# Designing a Minibinder for FliW

The target is FliW, a flagellar assembly protein from a Gemmatimonadota bacterium.

Target sequence: MSAATIPLPLDLTFESHLFGTLTVPRQDIVTFPDGIPGFEEYQRFTLLPTSAAGLYWLQSVQEAALAFLVVECRRIAPSAWPAHPTALAIVTLPAGRGPASANLQAPILIDPVLTTGRQLIAPESAWGTTHAFDLTALVPAA

Starting binder, 79 residues: MGVRVERDFDDPDSVTLRAFVSFEGGPSLSEAFRAAQSEAERHFEEFLEEHAGEFRAVNTTIRLLDDGVEVVYYAKRIA

Predicted complex (target, then binder):
Amino acid sequence: MSAATIPLPLDLTFESHLFGTLTVPRQDIVTFPDGIPGFEEYQRFTLLPTSAAGLYWLQSVQEAALAFLVVECRRIAPSAWPAHPTALAIVTLPAGRGPASANLQAPILIDPVLTTGRQLIAPESAWGTTHAFDLTALVPAA
Amino acid sequence: MGVRVERDFDDPDSVTLRAFVSFEGGPSLSEAFRAAQSEAERHFEEFLEEHAGEFRAVNTTIRLLDDGVEVVYYAKRIA
Repeated sequence: MSAATIPLPLDLTFESHLFGTLTVPRQDIVTFPDGIPGFEEYQRFTLLPTSAAGLYWLQSVQEAALAFLVVECRRIAPSAWPAHPTALAIVTLPAGRGPASANLQAPILIDPVLTTGRQLIAPESAWGTTHAFDLTALVPAA
Repeated sequence: MGVRVERDFDDPDSVTLRAFVSFEGGPSLSEAFRAAQSEAERHFEEFLEEHAGEFRAVNTTIRLLDDGVEVVYYAKRIA
């Protein structure tokens, strides 16, 4: 069998400091052509589910230490971003007791057909950068 | 447990605040995270207040490094 007849692997294997060695289908890799602001050297990510529905880790496939916790905007603010019903917001976990917060002003938008992502930064919107919500109120994932 | 906090203004339109706690003193992952996050929140809130109206928070993340935990806050200058 020559190299010309061997297809590219359908899966990507990479390291995550949160999850160890992972293998995901290549179609689950989301490319951010413009990067995520502040982290532009890391353009390829994958969404990894958590035990809560609509809460994911956006894990870099290029840097094992880098992941963003994200939540579907509509689960914590049903009227947020109606033109983007699958928009995700980056979550900040509390240091102690207290609510988590999400940046609803700067959602992450993923195109599932192109498997590309971008971050829309909308400082003129009605949404804040520290929208409080209760992580424990999220429904368990099926 | 000591928390090292740094601010980087290498780009005049952006700031990165990093709070790092090493595992070398013996803290668990959860202890290191709570300390780093607590100090990062405090310093970042102070930064935003000191520069009221100049910067807007954009992204935060947690970096689990081999030797510690780093909490990162990124802000951009409002145009």

The site on FliW combines nonpolar side chains, including Pro37, Phe39, Leu66 and Phe68, with polar ones such as Thr92, Asn103 and Gln119. The binder meets it mainly through strand 3, supported by strand 4 and helix 1.

All structures and outcomes here are a model's predictions, untested by experiment. Each mutant changes one binder residue in the baseline, the best design so far, and is compared with it.

## 1. Val72 to Asn

What happens when Val72, on strand 4, becomes a polar Asn? The mutant scores far below the baseline. Val72 rests against FliW's Phe39, whereas with Asn the binder cannot be placed confidently. An amide is probably costly to bury against that ring, and Val stays.

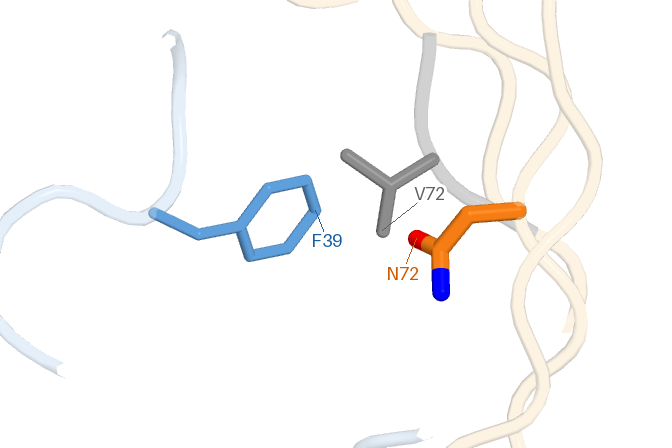
Val72 to Asn beside FliW's Phe39, with the old side chain gray, the new one orange and the target blue. Dashes in these pictures mark polar contacts in a single prediction; the discussion ignores those that don't recur across predictions.

## 2. Thr61 to Ile

How does Ile fare in place of Thr61, on strand 3? It comes out far behind in the prediction. Thr61 touches the target's Phe39, Leu66 and Phe68 and hydrogen-bonds to the backbone of Ala67. Ile keeps the branched shape but yields no reliable complex, suggesting that the hydroxyl, the smaller size or both matter.

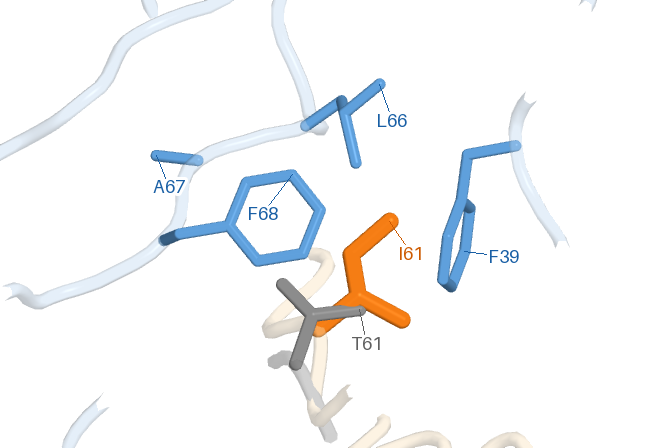
Thr61 to Ile among FliW's Phe39, Leu66, Ala67 and Phe68.

## 3. Glu41 to Gly

What does Glu41 to Gly do in helix 1? It is predicted to destabilize the complex greatly. Glu41 only grazes FliW's Leu93, Pro94 and Ala95, so lost contacts hardly explain why the mutant's placement becomes uncertain. More likely, flexible glycine weakens the helix.

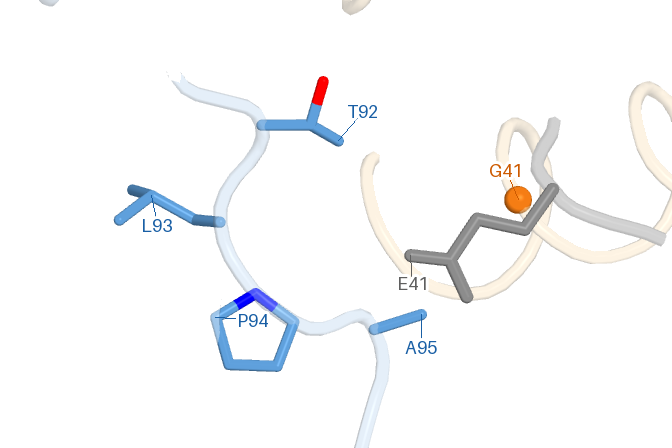
Glu41 to Gly near the target's Leu93, Pro94 and Ala95.

## 4. Thr61 to Leu

And if Thr61 becomes Leu, which branches farther from the backbone? This mutant scores far below the baseline. No dependable arrangement replaces threonine's fit against FliW's Phe39, Leu66 and Phe68. Like Ile, Leu adds bulk and has no hydroxyl for the target's Ala67 backbone, a plausible shared cause.

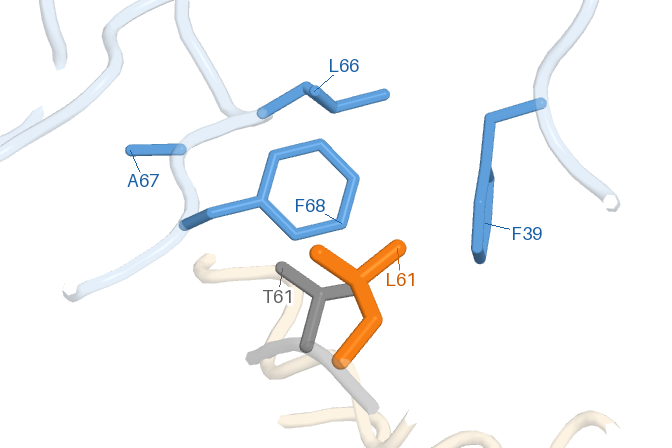
Thr61 to Leu with FliW's Phe39, Leu66, Ala67 and Phe68.

## 5. Arg34 to Val

What follows from shortening Arg34 to Val in helix 1? The mutant comes out behind in the prediction. Arg34 lies against FliW's Ala95, while the Val design has no clear docking position. Valine branches at its beta carbon, which helices accommodate poorly, so the cost may lie in the binder's own fold.

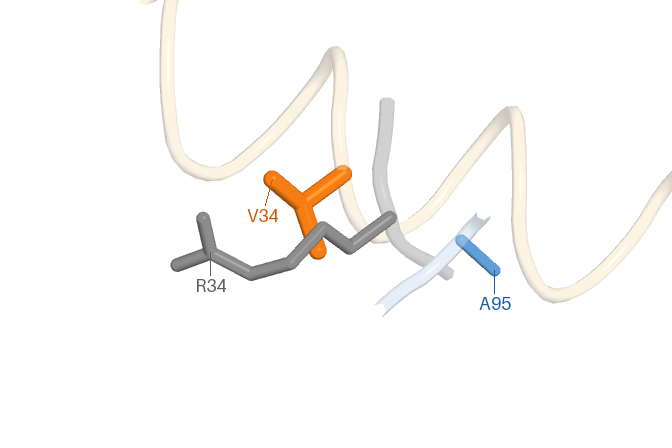
Arg34 to Val beside the target's Ala95.

## 6. Thr60 to Ser

How does removing one methyl group, Thr60 to Ser on strand 3, play out? The mutant scores above the baseline and replaces it. Both residues hydrogen-bond to FliW's Thr92, so the methyl seems dispensable. The binder's Thr61 loses its contact with the target's Leu66, and nothing in these contacts explains the gain.

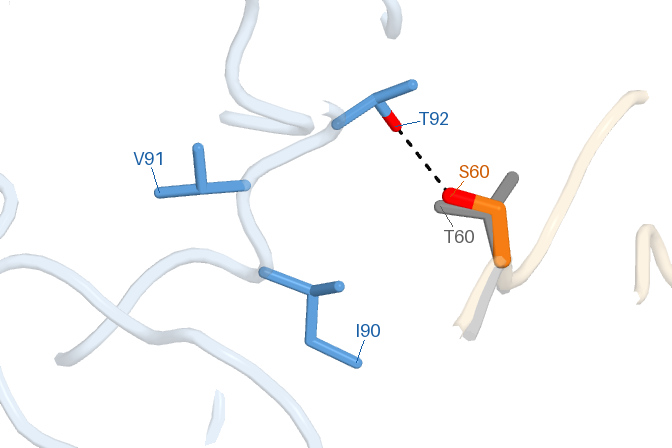
Thr60 to Ser alongside FliW's Ile90, Val91 and Thr92.

## 7. Arg34 to Ile

What should we expect of Arg34 to Ile, one carbon larger than Val? The mutation is predicted to destabilize the complex severely. Arginine's contact with FliW's Ala95 gives way to an uncertain placement of the binder. Ile is also beta-branched, which fits the idea of a disturbed helix.

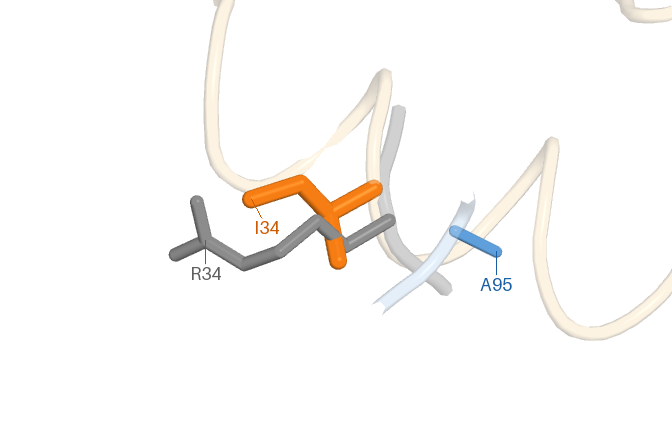
Arg34 to Ile next to FliW's Ala95.

## 8. Arg63 to Met

What if Arg63, on strand 3, becomes an uncharged Met? It comes out far ahead in the prediction, and Met63 joins Ser60 in the baseline. Arg63 touches the target's Ala65; Met keeps that contact and adds Leu66. A flexible, nonpolar chain probably suits these hydrocarbon side chains better than a charged one.

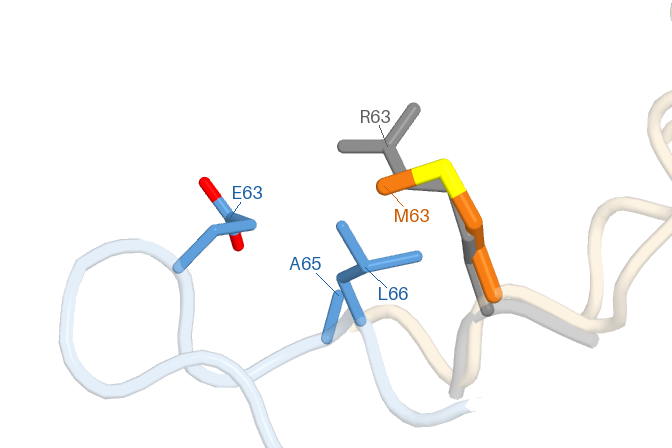
Arg63 to Met with the target's Glu63, Ala65 and Leu66.

## 9. Thr61 to Phe

How does an aromatic ring do, with Thr61 to Phe? It scores far below the baseline. Thr61 here contacts FliW's Phe39 and Phe68 and bonds to the Ala67 backbone, while Phe gives no trustworthy complex. Aromatic neighbours apparently cannot make up for the extra volume or missing hydroxyl.

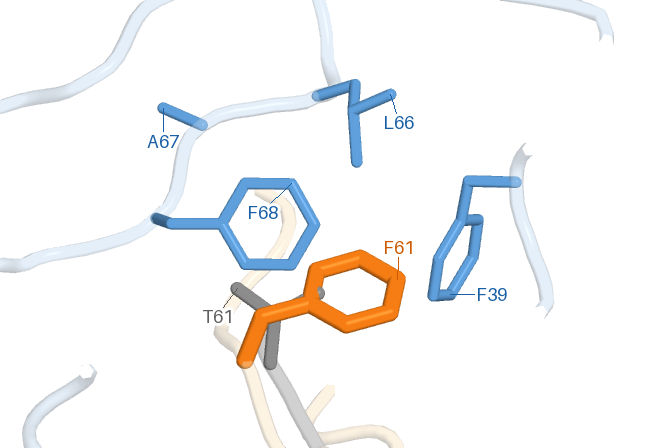
Thr61 to Phe amid FliW's Phe39, Leu66, Ala67 and Phe68.

## 10. Asp66 to Glu

What comes of lengthening a loop residue, Asp66 to Glu? The mutant scores level with the baseline, so Asp stays. Asp66 hydrogen-bonds to FliW's His17, whereas Glu simply leans on it. That particular bond seems to be replaceable.

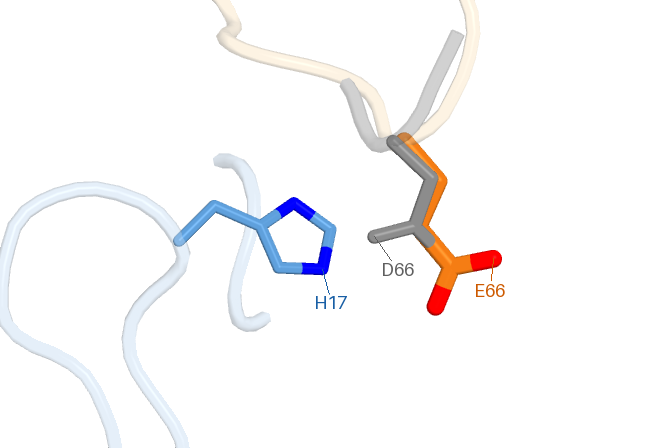
Asp66 to Glu beside the target's His17.

## 11. Leu64 to Ile

Does moving a branch point matter in Leu64 to Ile, on strand 3? The prediction is essentially unchanged, and Leu is kept. Both residues touch FliW's His17 and Leu18, and both use their backbone to hydrogen-bond with His17 and Ala65. Either isomer appears to supply enough nonpolar surface.

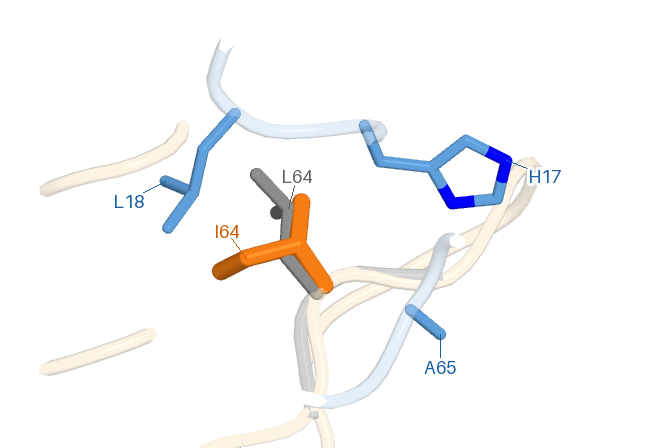
Leu64 to Ile with FliW's His17, Leu18 and Ala65.

## 12. Gln37 to Phe

Where does Gln37 to Phe, in helix 1, leave the design? Far behind in the prediction. Gln37 sits against the target's Ala95, and with Phe the model cannot settle on a binding mode. A rigid, nonpolar ring may be a poor substitute for a flexible amide beside this loop.

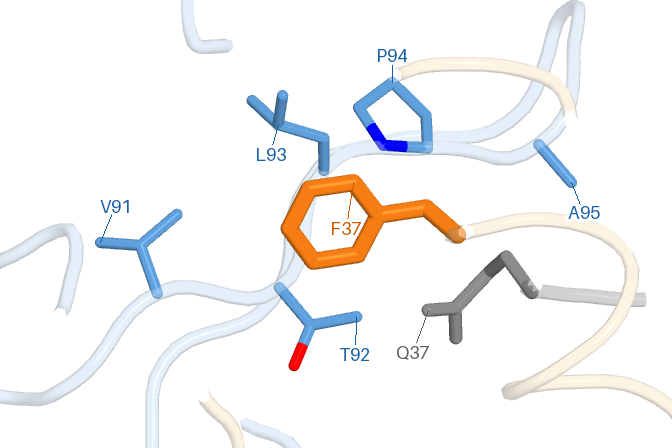
Gln37 to Phe near FliW's Val91 through Ala95.

## 13. Val58 to Gln

What is the effect of Val58 to Gln on strand 3? It is predicted to destabilize the complex strongly. Yet the backbone bond to FliW's Asn103 survives, and Gln adds contact with its Ile121. The binder's Arg56 also gains a hydrogen bond to the target's Gln105, and Thr61 regains the target's Leu66. These contacts do not explain the result; perhaps valine's preference for strands counts for more.

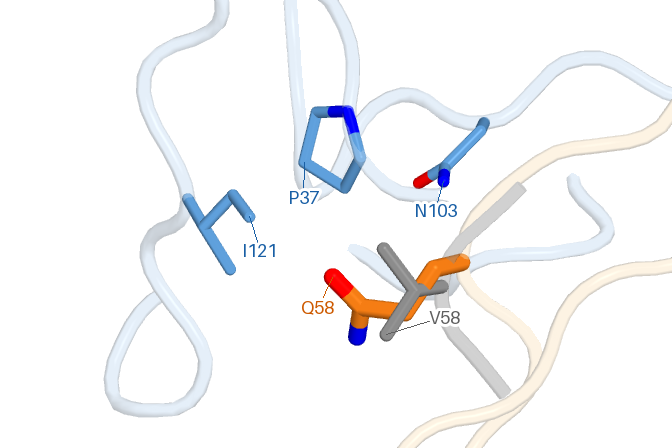
Val58 to Gln with the target's Pro37, Asn103 and Ile121.

## 14. Gln37 to Leu

What about Gln37 to Leu, a nonpolar residue of similar size? It scores far below the baseline. Leu touches FliW's Leu93 as well as Ala95, and the binder's Glu41, Asn59 and Thr61 gain contacts with the target's Ala95, Ile90 and Leu66, respectively. Meanwhile Arg34 leaves FliW's Ala95, and Asp66 loses its bond to FliW's His17. That mixed picture offers no clear cause, though Leu and Phe together suggest a preference for a polar residue.

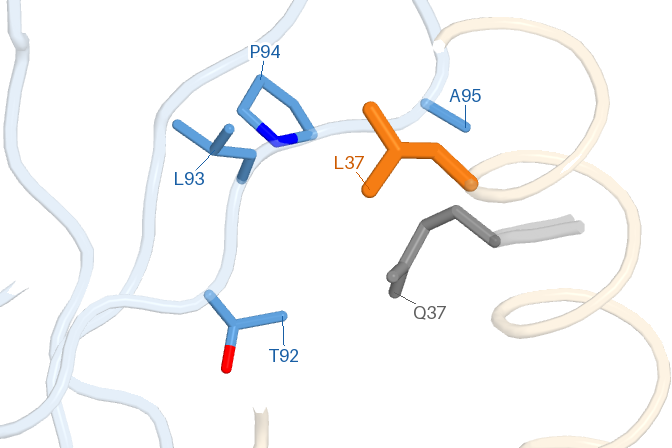
Gln37 to Leu near FliW's Thr92 through Ala95.

## 15. Arg56 to Ile

How does the complex respond to Arg56 to Ile on strand 3? The mutation is predicted to stabilize it, and Ile56 enters the baseline. Arg56 rests on FliW's Pro123, while Ile also reaches Gln105, Ile121 and Thr129. Along the binder's strand, the Ala57 backbone now bonds to the target's Asn103, and Val58 and Asn59 meet the target's Ile121 and Phe68, respectively. Beta-branching suits strands, so Ile may help seat the whole segment.

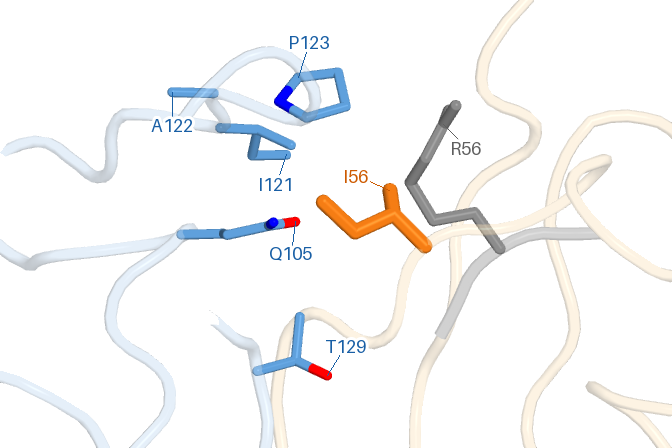
Arg56 to Ile among FliW's Gln105, Ile121, Pro123 and Thr129.

## 16. Ile62 to Val

What does trimming Ile62 to Val do on strand 3? The two designs score about the same, and Ile remains. Ile62 only brushes FliW's Ala65, Ala67 and Leu93, and Val just the alanines. The binder's Phe33 and Arg34 lose contact with the target's Leu93 and Ala95, and Leu64 loses its backbone bond to the target's Ala65, at no evident cost.

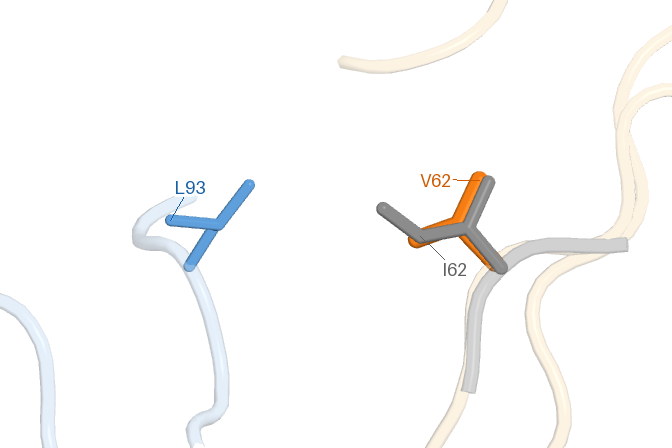
Ile62 to Val near the target's Leu93.

## 17. Asp11 to Asn

Does removing a loop charge, Asp11 to Asn, change anything? The prediction comes out about even, so Asp is retained. Neither residue makes lasting contact with FliW, which probably explains the indifference.

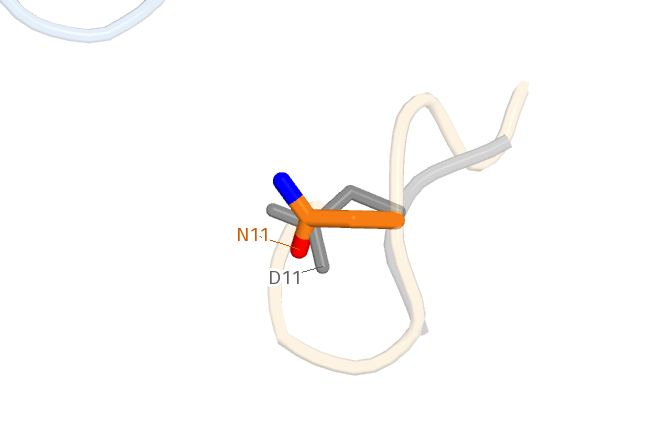
Asp11 to Asn, with no target residue close enough to draw.

## 18. Lys76 to Arg

How do two positive residues compare in Lys76 to Arg, on strand 4? They score roughly alike, and Lys stays. Lys76 lies against FliW's Ile121, and Arg adds Pro37. Either long chain seems adequate, with little gained from the extra contact.

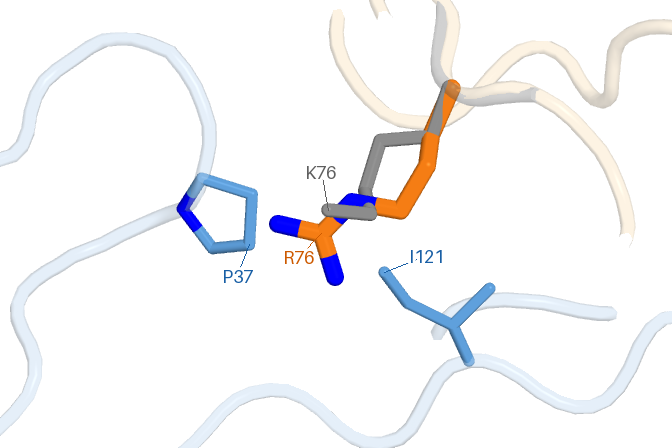
Lys76 to Arg beside FliW's Pro37 and Ile121.

## 19. Arg34 to Glu

What happens when Arg34 to Glu reverses a charge in helix 1? The mutant scores on a par with the baseline and is not carried forward. Arg rests on FliW's Ala95, which Glu scarcely reaches, so neither that contact nor the positive charge looks essential. Glu and Arg both suit helices better than Val and Ile, supporting an explanation based on the fold.

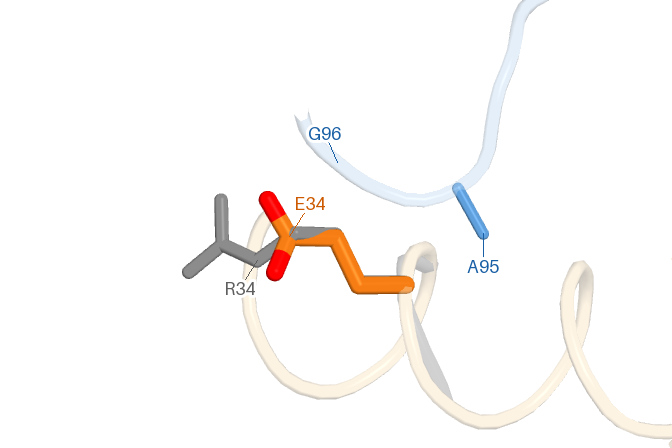
Arg34 to Glu near the target's Ala95 and Gly96.

## What FliW wants from a binder

The best design combines Thr60 to Ser, Arg63 to Met and Arg56 to Ile. It scores far above the start, and its interface is predicted with confidence.

Final sequence: MGVRVERDFDDPDSVTLRAFVSFEGGPSLSEAFRAAQSEAERHFEEFLEEHAGEFIAVNSTIMLLDDGVEVVYYAKRIA

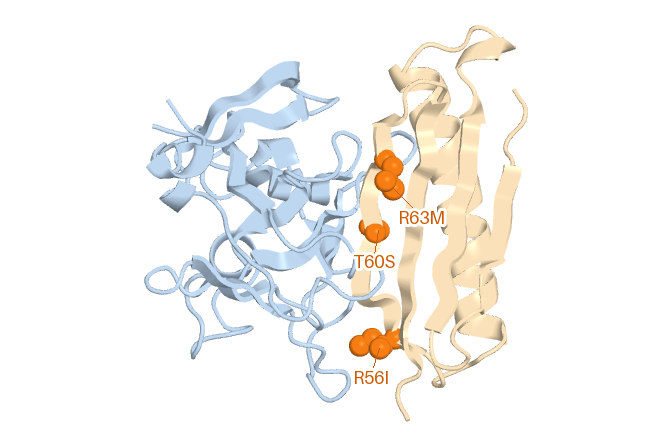
The final complex, with FliW pale blue, the binder pale orange and the side chains that differ from the start as orange spheres.

The predictions favor an interface carried by strand 3, with nonpolar side chains toward both ends. The binder's Ile56 lies against FliW's Ile121 and Pro123, Met63 against its Ala65 and Leu66, and Leu or Ile at 64 against its His17 and Leu18. Between them, the binder keeps Val58 and a run of small hydrogen-bonding residues: Asn59, Ser60 and Thr61 engage the target's Gln119, Thr92 and Ala67 backbone, respectively, although Asn59 is never varied. Around this strand, the predictions favor nonpolar Val72 against FliW's Phe39, polar Gln37, and helix-friendly residues at binder positions 34 and 41.

They disfavor larger nonpolar residues at binder position 61, Phe or Leu at 37, amides in place of Val58 or Val72, beta-branching at 34 and glycine at 41. Extra contacts alone do not ensure a better prediction: a side chain apparently has to suit both the target surface and the strand or helix that carries it.